# Nanobody substitutions against a DUF6985 domain-containing protein

The target is a DUF6985 domain-containing protein from Ruminococcus albus.

Target sequence: MSIVKKNYEYDGAWFGKEKVSFNGRVYEVDVQIDSDDEENIPDDAKEVLTDLLNNMENYSSKVAESILDYYNDRRDELGYSDEENPDYPEVNTAEEILDMVSLIGITVPD

Starting nanobody, numbered sequentially: QVQLQESGGGLVQPGGSLRLSCAASGLKFVISFMSWYRQAPGKERELVATTALAINFTQYADSVKGRFTISRDNAKNTVSLQMNSLKPEDTAVYYCNLFGLSSGVKYDYWGQGTQVTVSS

The two are predicted to dock like this:
């Protein structure tokens, strides 16, 4: 997979769309590549993005644990219950949270 | 360093609308969640709305459901809070919060706040 500059636009950063596999599904994600270089996408940024796009499945477990923790913390803060807030049920496993979310965006930092 | 800049606060009459924006810079995280909190005088800070930059994840406080919409702006890591049908009880300082996760480390950043006043 190669990152093609013509598929990106510069507006304070490089913006484009890419396809990535995560949790056994293919997503089209918005990509932001942070850079002051308005003429070219930096080669090291292309390498980081290529690695992420090719290896996102390897991050699924760690991402799921982080999302689960955040979801439950916010749910606790809001005082939700399953009966009163059926759209925001209690979620107890990484597998469950991975069924609830879709990957929508990737940022490559400087 | 991560920096958060809020904008869009002000004075509005009941039933009016405001749009708050929060721009994040210096992000270093695989997963970021951005939230709006508010604090009225003499009250505890409360979560209003939260969303994520990397995943489709959005939650609202019951008191604002159907009136407020949090949205991600694809440019410059910005989230916005569209506040419609404003009521006097929405009067508060609104804070942008970024919660980030990287390599097992949790990061929590706060903006300076923007005042929203709903008054006749």
């Amino acid at each position: 997979m190669s990152i093609v500059k013509k598929n990106y636009e510069y507006d304070g950063a490089w913006f484009g769309k890419e396809k990535v596999s995560f949790n056994g599904r293919v997503y089209e994600v918005d990509v932001q590549i942070d850079s002051d270089d308005e003429e070219n996408i930096p080669d090291d940024a292309k390498e980081v993005l290529t690695d992420l796009l090719n290896n996102m499945e390897n991050y699924s477990s760690k991402v799921a644990e982080s999302i689960l923790d955040y979801y439950n913390d916010r749910r606790d803060e809001l005082g939700y219950s399953d009966e009163e807030n059926p759209d925001y049920p209690e979620v107890n496993t990484a597998e469950e949270i991975l069924d609830m979310v879709s990957l929508i965006g990737i940022t490559v930092p400087d | 360093q991560v920096q958060l800049q809020e904008s869009g606060g002000g004075l509005v009459q009941p039933g009016g609308s405001l749009r708050l924006s929060c721009a994040a810079s210096g992000l270093k995280f695989v997963i970021s969640f951005m939230s709006w909190y508010r604090q009225a005088p003499g009250k505890e800070r409360e979560l209003v709305a939260t969303t994520a930059l990397a995943i489709n994840f959005t939650q609202y406080a019951d008191s604002v459901k159907g009136r407020f919409t949090i949205s991600r702006d694809n440019a410059k890591n910005t989230v916005s809070l569209q506040m419609n049908s404003l009521k006097p009880e929405d009067t508060a300082v609104y804070y942008c919060n970024l919660f980030g996760l990287s390599s097992g480390v949790k990061y929590d950043y706060w903006g300076q706040g923007t005042q929203v006043t709903v008054s006749s």

All structures and binding outcomes here are computed predictions, not measurements.

## Lysine 28 to phenylalanine, isoleucine 55 to asparagine

Q: How does this CDR1 and CDR2 mutant compare with the starting design?

A: It underperforms in silico, so the start remains the current lead. Binder Lys28 only grazes target Pro109, whereas Ile55 nestles against target Ile67, Val101, Ser102 and Leu103. The mutant has no reliable pose. Polar asparagine may suit that largely hydrophobic patch poorly, but neither substitution is isolated.

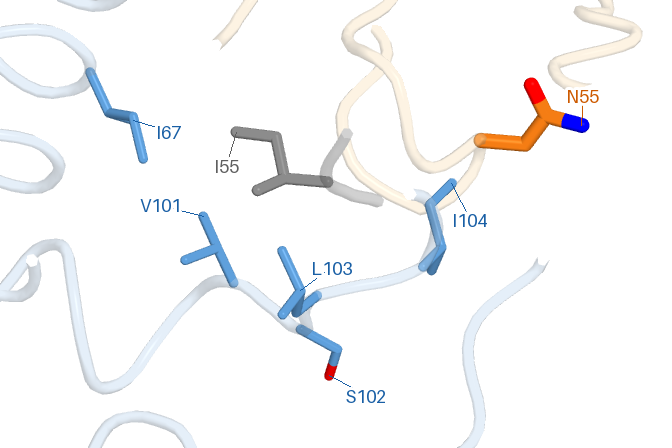
Isoleucine 55 to asparagine, overlaid on the earlier pose, with the old side chain gray, the new orange and target residues, including Ile67 and Leu103, blue. Dashes in these pictures mark polar contacts in a single prediction; the text follows the consensus of the predictions, so the two can differ.

## Phenylalanine 33 to glutamate, glutamine 59 to tyrosine

Q: What follows from these CDR1 and CDR2 substitutions?

A: A far weaker binder is expected, and the current lead stays. Binder Phe33 rests on target Ile67 and Tyr70, and Gln59 on target Tyr88. The mutant cannot be placed confidently. Putting charge against nonpolar surface is a plausible cost, though Tyr59 may contribute.

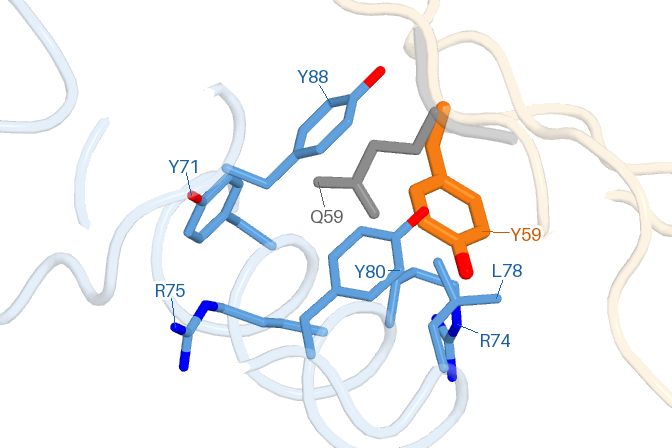
Glutamine 59 to tyrosine, overlaid on the earlier pose, near target Tyr71 and Tyr88.

## Phenylalanine 33 to tryptophan, threonine 58 to arginine

Q: How do two larger side chains fare?

A: The mutant underperforms in silico and is dropped. Its pose is uncertain, leaving it unclear whether tryptophan keeps Phe33's hold on target Ile67 and Tyr70. Binder Thr58, in CDR2, only brushes target Tyr88. Either enlargement could be responsible.

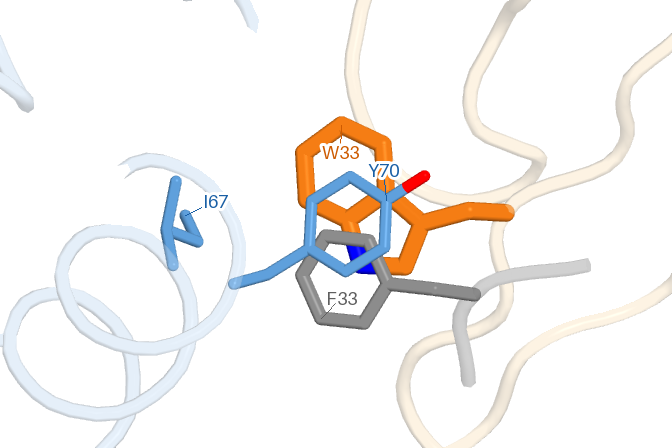
Phenylalanine 33 to tryptophan beside target Ile67 and Tyr70.

## Alanine 54 to asparagine

Q: What does an amide do at this CDR2 position?

A: The mutant is expected to be a stronger binder and becomes the current lead. Like alanine, Asn54 pairs its backbone with target Ile104 and Gly105, and it adds a hydrogen bond to the Gly105 backbone, probably reinforcing the pairing. Elsewhere, binder Val30 gains contact with target Met56 and Val63, and the backbone of binder Asn74 bonds to target Gln32.

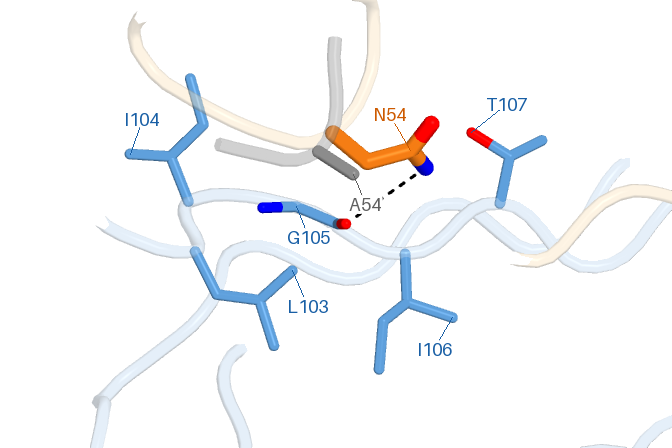
Alanine 54 to asparagine beside target Ile104 and Gly105.

## Valine 30 to leucine

Q: What comes of lengthening this CDR1 side chain?

A: It outperforms the current lead in silico and replaces it, keeping Asn54. Leucine meets the same helical target residues as valine, Met56 and Val63, perhaps filling the hydrophobic space more snugly. Binder Lys65 also reaches target Tyr88, while binder Asn74 loses its bond to target Gln32.

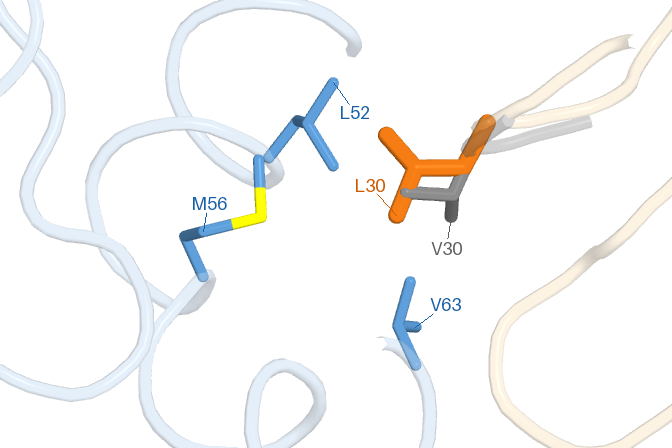
Valine 30 to leucine beside target Met56 and Val63.

## Glycine 104 to serine

Q: Does a small CDR3 side chain matter here?

A: Predicted binding is about the same, so glycine stays. Binder Gly104 has no consistent target contact, and serine merely skims target Lys62, suggesting a peripheral position.

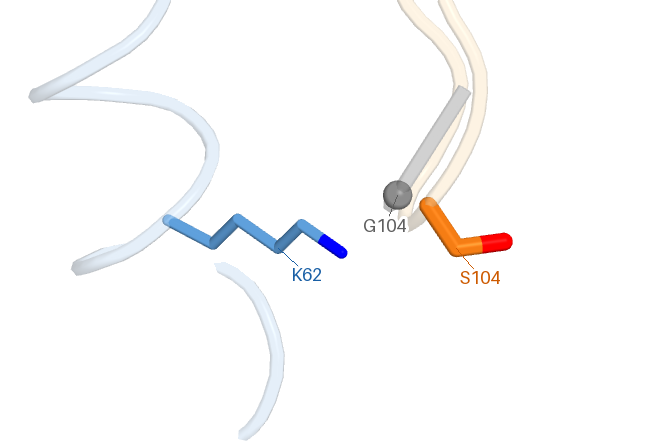
Glycine 104 to serine near target Lys62.

## Asparagine 56 to aspartate, lysine 106 to threonine

Q: What happens when CDR2 gains a negative charge and CDR3 loses a positive one?

A: The mutant ties in silico and is not adopted. Binder Asp56 preserves asparagine's hydrogen bonds to the target's Ser102 backbone. Binder Thr106 gives up lysine's salt bridge with target Asp69, so that bridge appears dispensable, unless other shifts compensate.

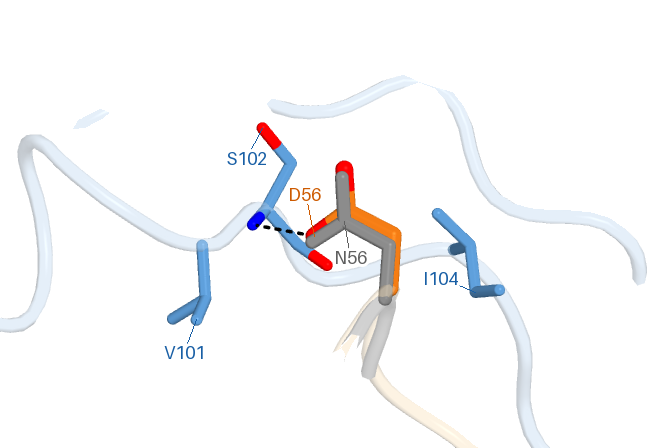
Asparagine 56 to aspartate beside target Val101, Ser102 and Ile104.

## Threonine 50 to tyrosine

Q: How does an aromatic ring fare at this CDR2 site?

A: A weaker binder is expected, so threonine stays. Binder Thr50 hydrogen-bonds to target Tyr70, whereas tyrosine just leans on Tyr70 and target Arg74. Binder Ser35 also loses its hydrogen bond to Tyr70, and binder Phe57 its packing there. The ring seems to disrupt a close-fitting arrangement.

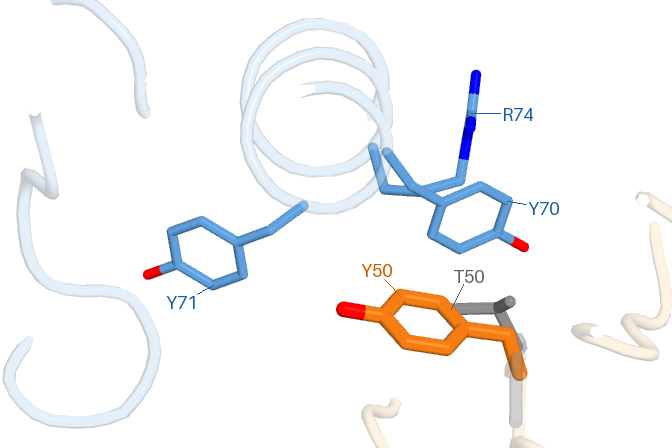
Threonine 50 to tyrosine beside target Tyr70 and Arg74.

## Asparagine 56 to aspartate

Q: What does this substitution do alone?

A: It performs on a par with the current lead in silico and is set aside. Both side chains lie against target Val101, Ser102 and Ile104 and bond to the Ser102 backbone. Their similar shapes probably matter more than charge.

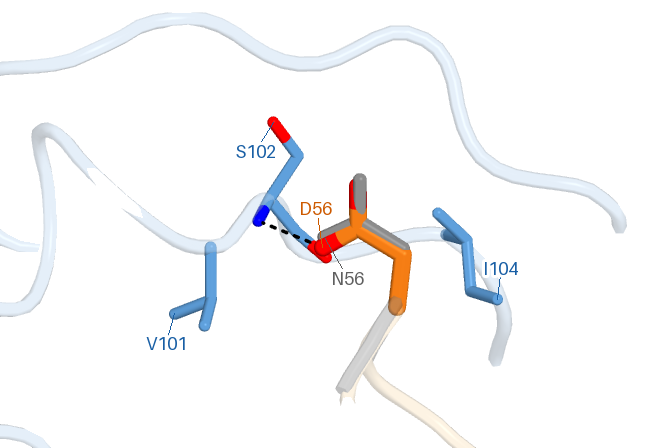
Asparagine 56 to aspartate against target Val101, Ser102 and Ile104.

## Phenylalanine 33 to tryptophan

Q: How does this CDR1 tryptophan fare by itself?

A: It underperforms in silico, and phenylalanine is retained. Both rings touch target Ile67 and Tyr70, but binder Leu30 now loses target Met56, and binder Tyr60 and Lys65 lose target Tyr88. The larger ring may nudge the nanobody out of position.

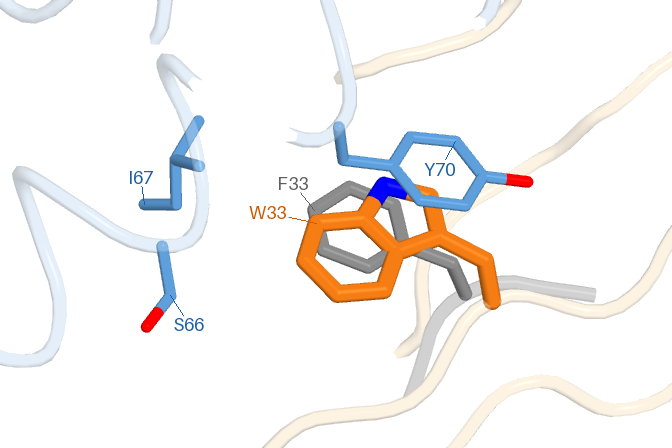
Phenylalanine 33 to tryptophan near target Ser66, Ile67 and Tyr70.

## Leucine 30 to tyrosine

Q: What results from an aromatic residue at this CDR1 position?

A: The mutant is expected to be a weaker binder, so leucine stays. Tyrosine keeps target Met56 and Val63 and also reaches target Leu52 and Tyr59. Contacts alone do not explain the decline; a medium aliphatic chain may simply fit better.

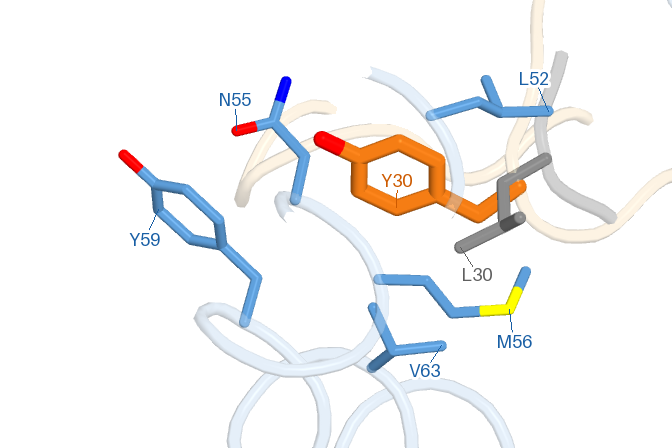
Leucine 30 to tyrosine among target Leu52, Met56, Tyr59 and Val63.

## Isoleucine 31 to aspartate

Q: What is the effect of an acidic residue here in CDR1?

A: The mutant underperforms by a wide margin in silico and is discarded. Binder Ile31 lightly touches target Val63 and Leu103, while aspartate grazes Val63 and Ser66. Despite gains elsewhere, binder Leu30, Tyr37 and Phe57 lose packing with target Val63, Glu77 and Val101, respectively. A charge beside hydrophobic surface probably costs more than such light contact suggests.

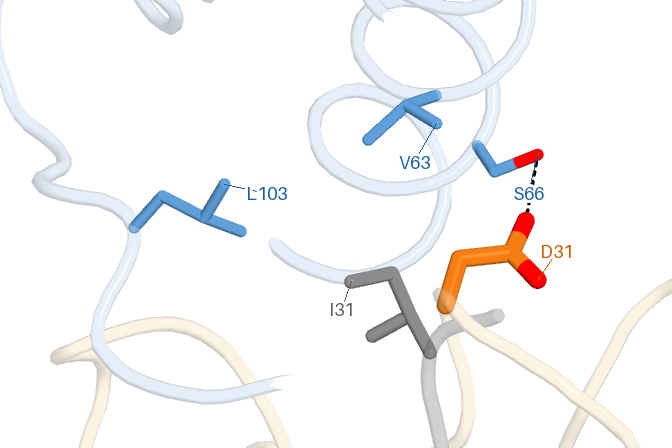
Isoleucine 31 to aspartate near target Val63, Ser66 and Leu103.

## Phenylalanine 99 to tryptophan

Q: How does a larger CDR3 ring compare?

A: Weaker binding is expected, and the current lead stands. Either ring sits against target Tyr70, and binder Leu101 even gains contact with target Val63. The contacts offer no clear reason for the loss.

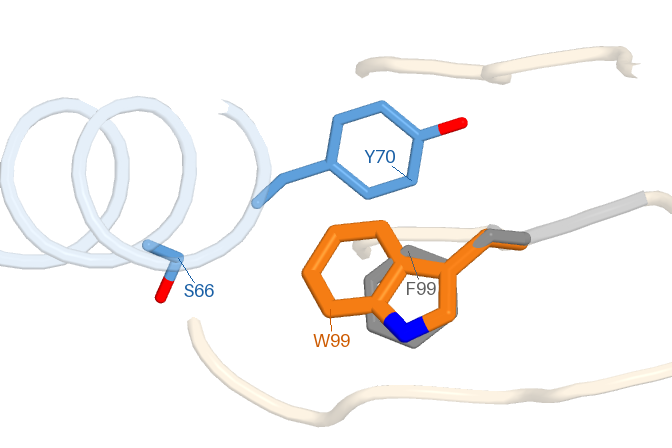
Phenylalanine 99 to tryptophan beside target Ser66 and Tyr70.

## Isoleucine 31 to proline, threonine 50 to valine

Q: What do these CDR1 and CDR2 substitutions do together?

A: They are expected to make a much weaker binder and are not kept. No dependable pose emerges. Valine lacks the hydroxyl that binder Thr50 offers target Tyr70, and proline could distort CDR1 near target Val63 and Leu103. Their effects cannot be separated.

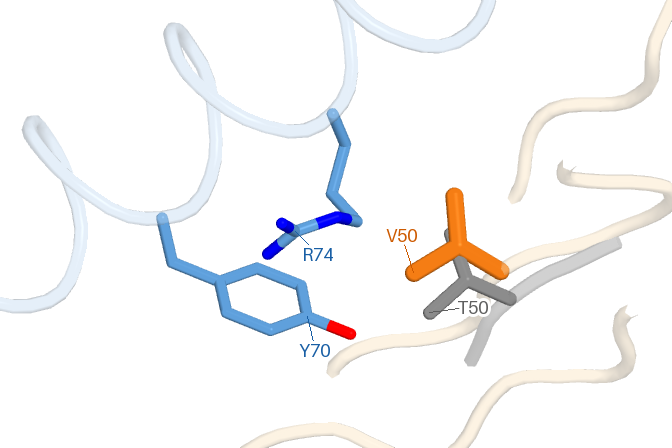
Threonine 50 to valine, overlaid on the earlier pose, near target Tyr70 and Arg74.

## Isoleucine 55 to leucine, leucine 101 to isoleucine

Q: What comes of exchanging these isomers in CDR2 and CDR3?

A: The mutant outperforms in silico and becomes the current lead. Binder Leu55 keeps target Ile67 and Leu103 but leaves Ser102. Binder Ile101 touches target Val63 and Ile67 as well as Ser66, which leucine already meets. Closer hydrophobic packing along the helix may help, but neither substitution can claim sole credit.

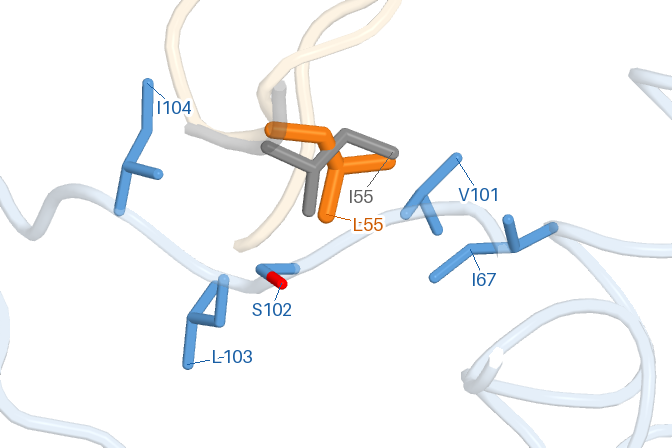
Isoleucine 55 to leucine near target Ile67, Ser102 and Leu103.

## Lysine 28 to threonine

Q: How does a shorter, neutral residue fare here in CDR1?

A: The prediction is essentially unchanged, so lysine remains. Binder Lys28 has no lasting contact in the current lead, and threonine only brushes target Thr107 and Pro109, consistent with a position at the rim.

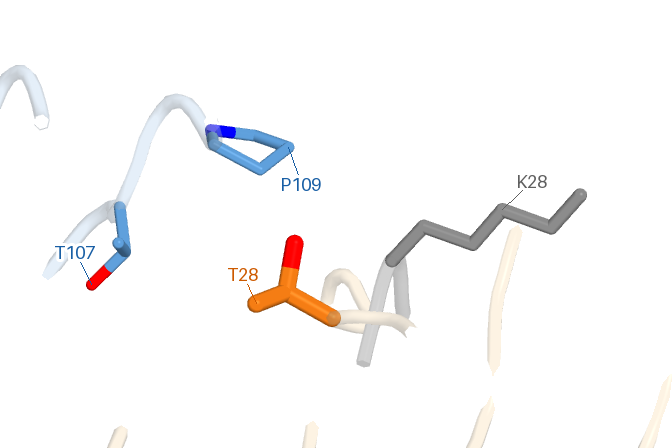
Lysine 28 to threonine near target Thr107 and Pro109.

## Asparagine 56 to aspartate, beside Leu55

Q: How does this substitution behave in the current lead?

A: The two designs are level in silico, and asparagine stays. Aspartate preserves the bonds to the target's Ser102 backbone and adds contact with target Val101. Elsewhere, binder Lys28 gains target Pro109, while binder Ser103 loses target Tyr59.

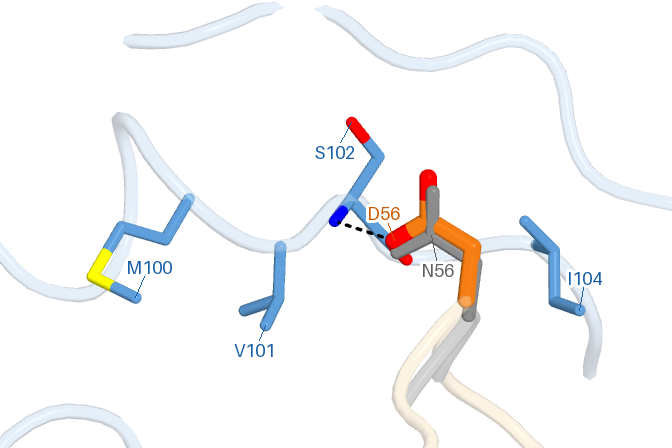
Asparagine 56 to aspartate near target Met100, Val101 and Ser102.

## Phenylalanine 33 to tryptophan, leucine 55 to phenylalanine

Q: What happens when both residues facing target Ile67 grow?

A: A far weaker binder is expected, and the current lead holds. Binder Trp33 keeps target Ile67 and Tyr70, while Phe55 adds target Phe22 and Ser102 to leucine's contacts. However, binder Leu30 and Ile101 lose target Val63, and binder Tyr37 loses its hydrogen bond to target Arg74. Crowding is plausible, though Phe55 is never tested alone.

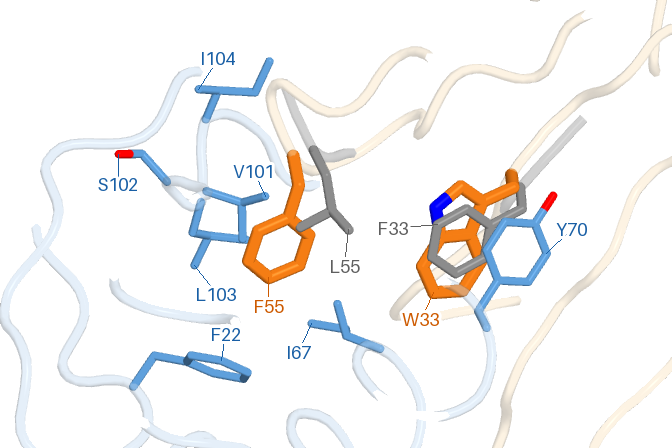
Leucine 55 to phenylalanine and phenylalanine 33 to tryptophan near target Phe22, Ile67, Tyr70 and Leu103.

## The final design

The best design carries Leu30, Asn54, Leu55 and Ile101. It far outperforms the start in silico, and its interface is predicted with confidence.

Final sequence: QVQLQESGGGLVQPGGSLRLSCAASGLKFLISFMSWYRQAPGKERELVATTALNLNFTQYADSVKGRFTISRDNAKNTVSLQMNSLKPEDTAVYYCNLFGISSGVKYDYWGQGTQVTVSS

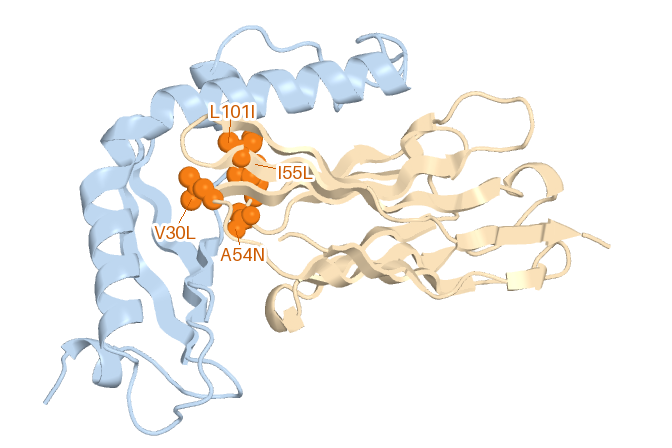
The final complex, with the target pale blue, the binder pale orange and side chains that differ from the start as orange spheres.

## What this target wants

The predictions favor medium aliphatic side chains at binder positions 30, 31, 55 and 101, around target Met56, Val63, Ile67 and Leu103. Target Tyr70 anchors the modelled interface, with phenylalanines at binder positions 33, 57 and 99 against it and small hydroxyl residues at 35 and 50 bonding to it. Framework Tyr37 adds hydrogen bonds to target Arg74 and Glu77.

Along the target backbone from Ser102 to Gly105, the predictions favor asparagine at binder position 54 and accept asparagine or aspartate at 56. Binder positions 28, 104 and 106 appear more forgiving.

They disfavor aspartate at binder position 31, tyrosine at 30 or 50, and tryptophan at 33 or 99. Extra contacts from a bigger side chain do not guarantee stronger predicted binding.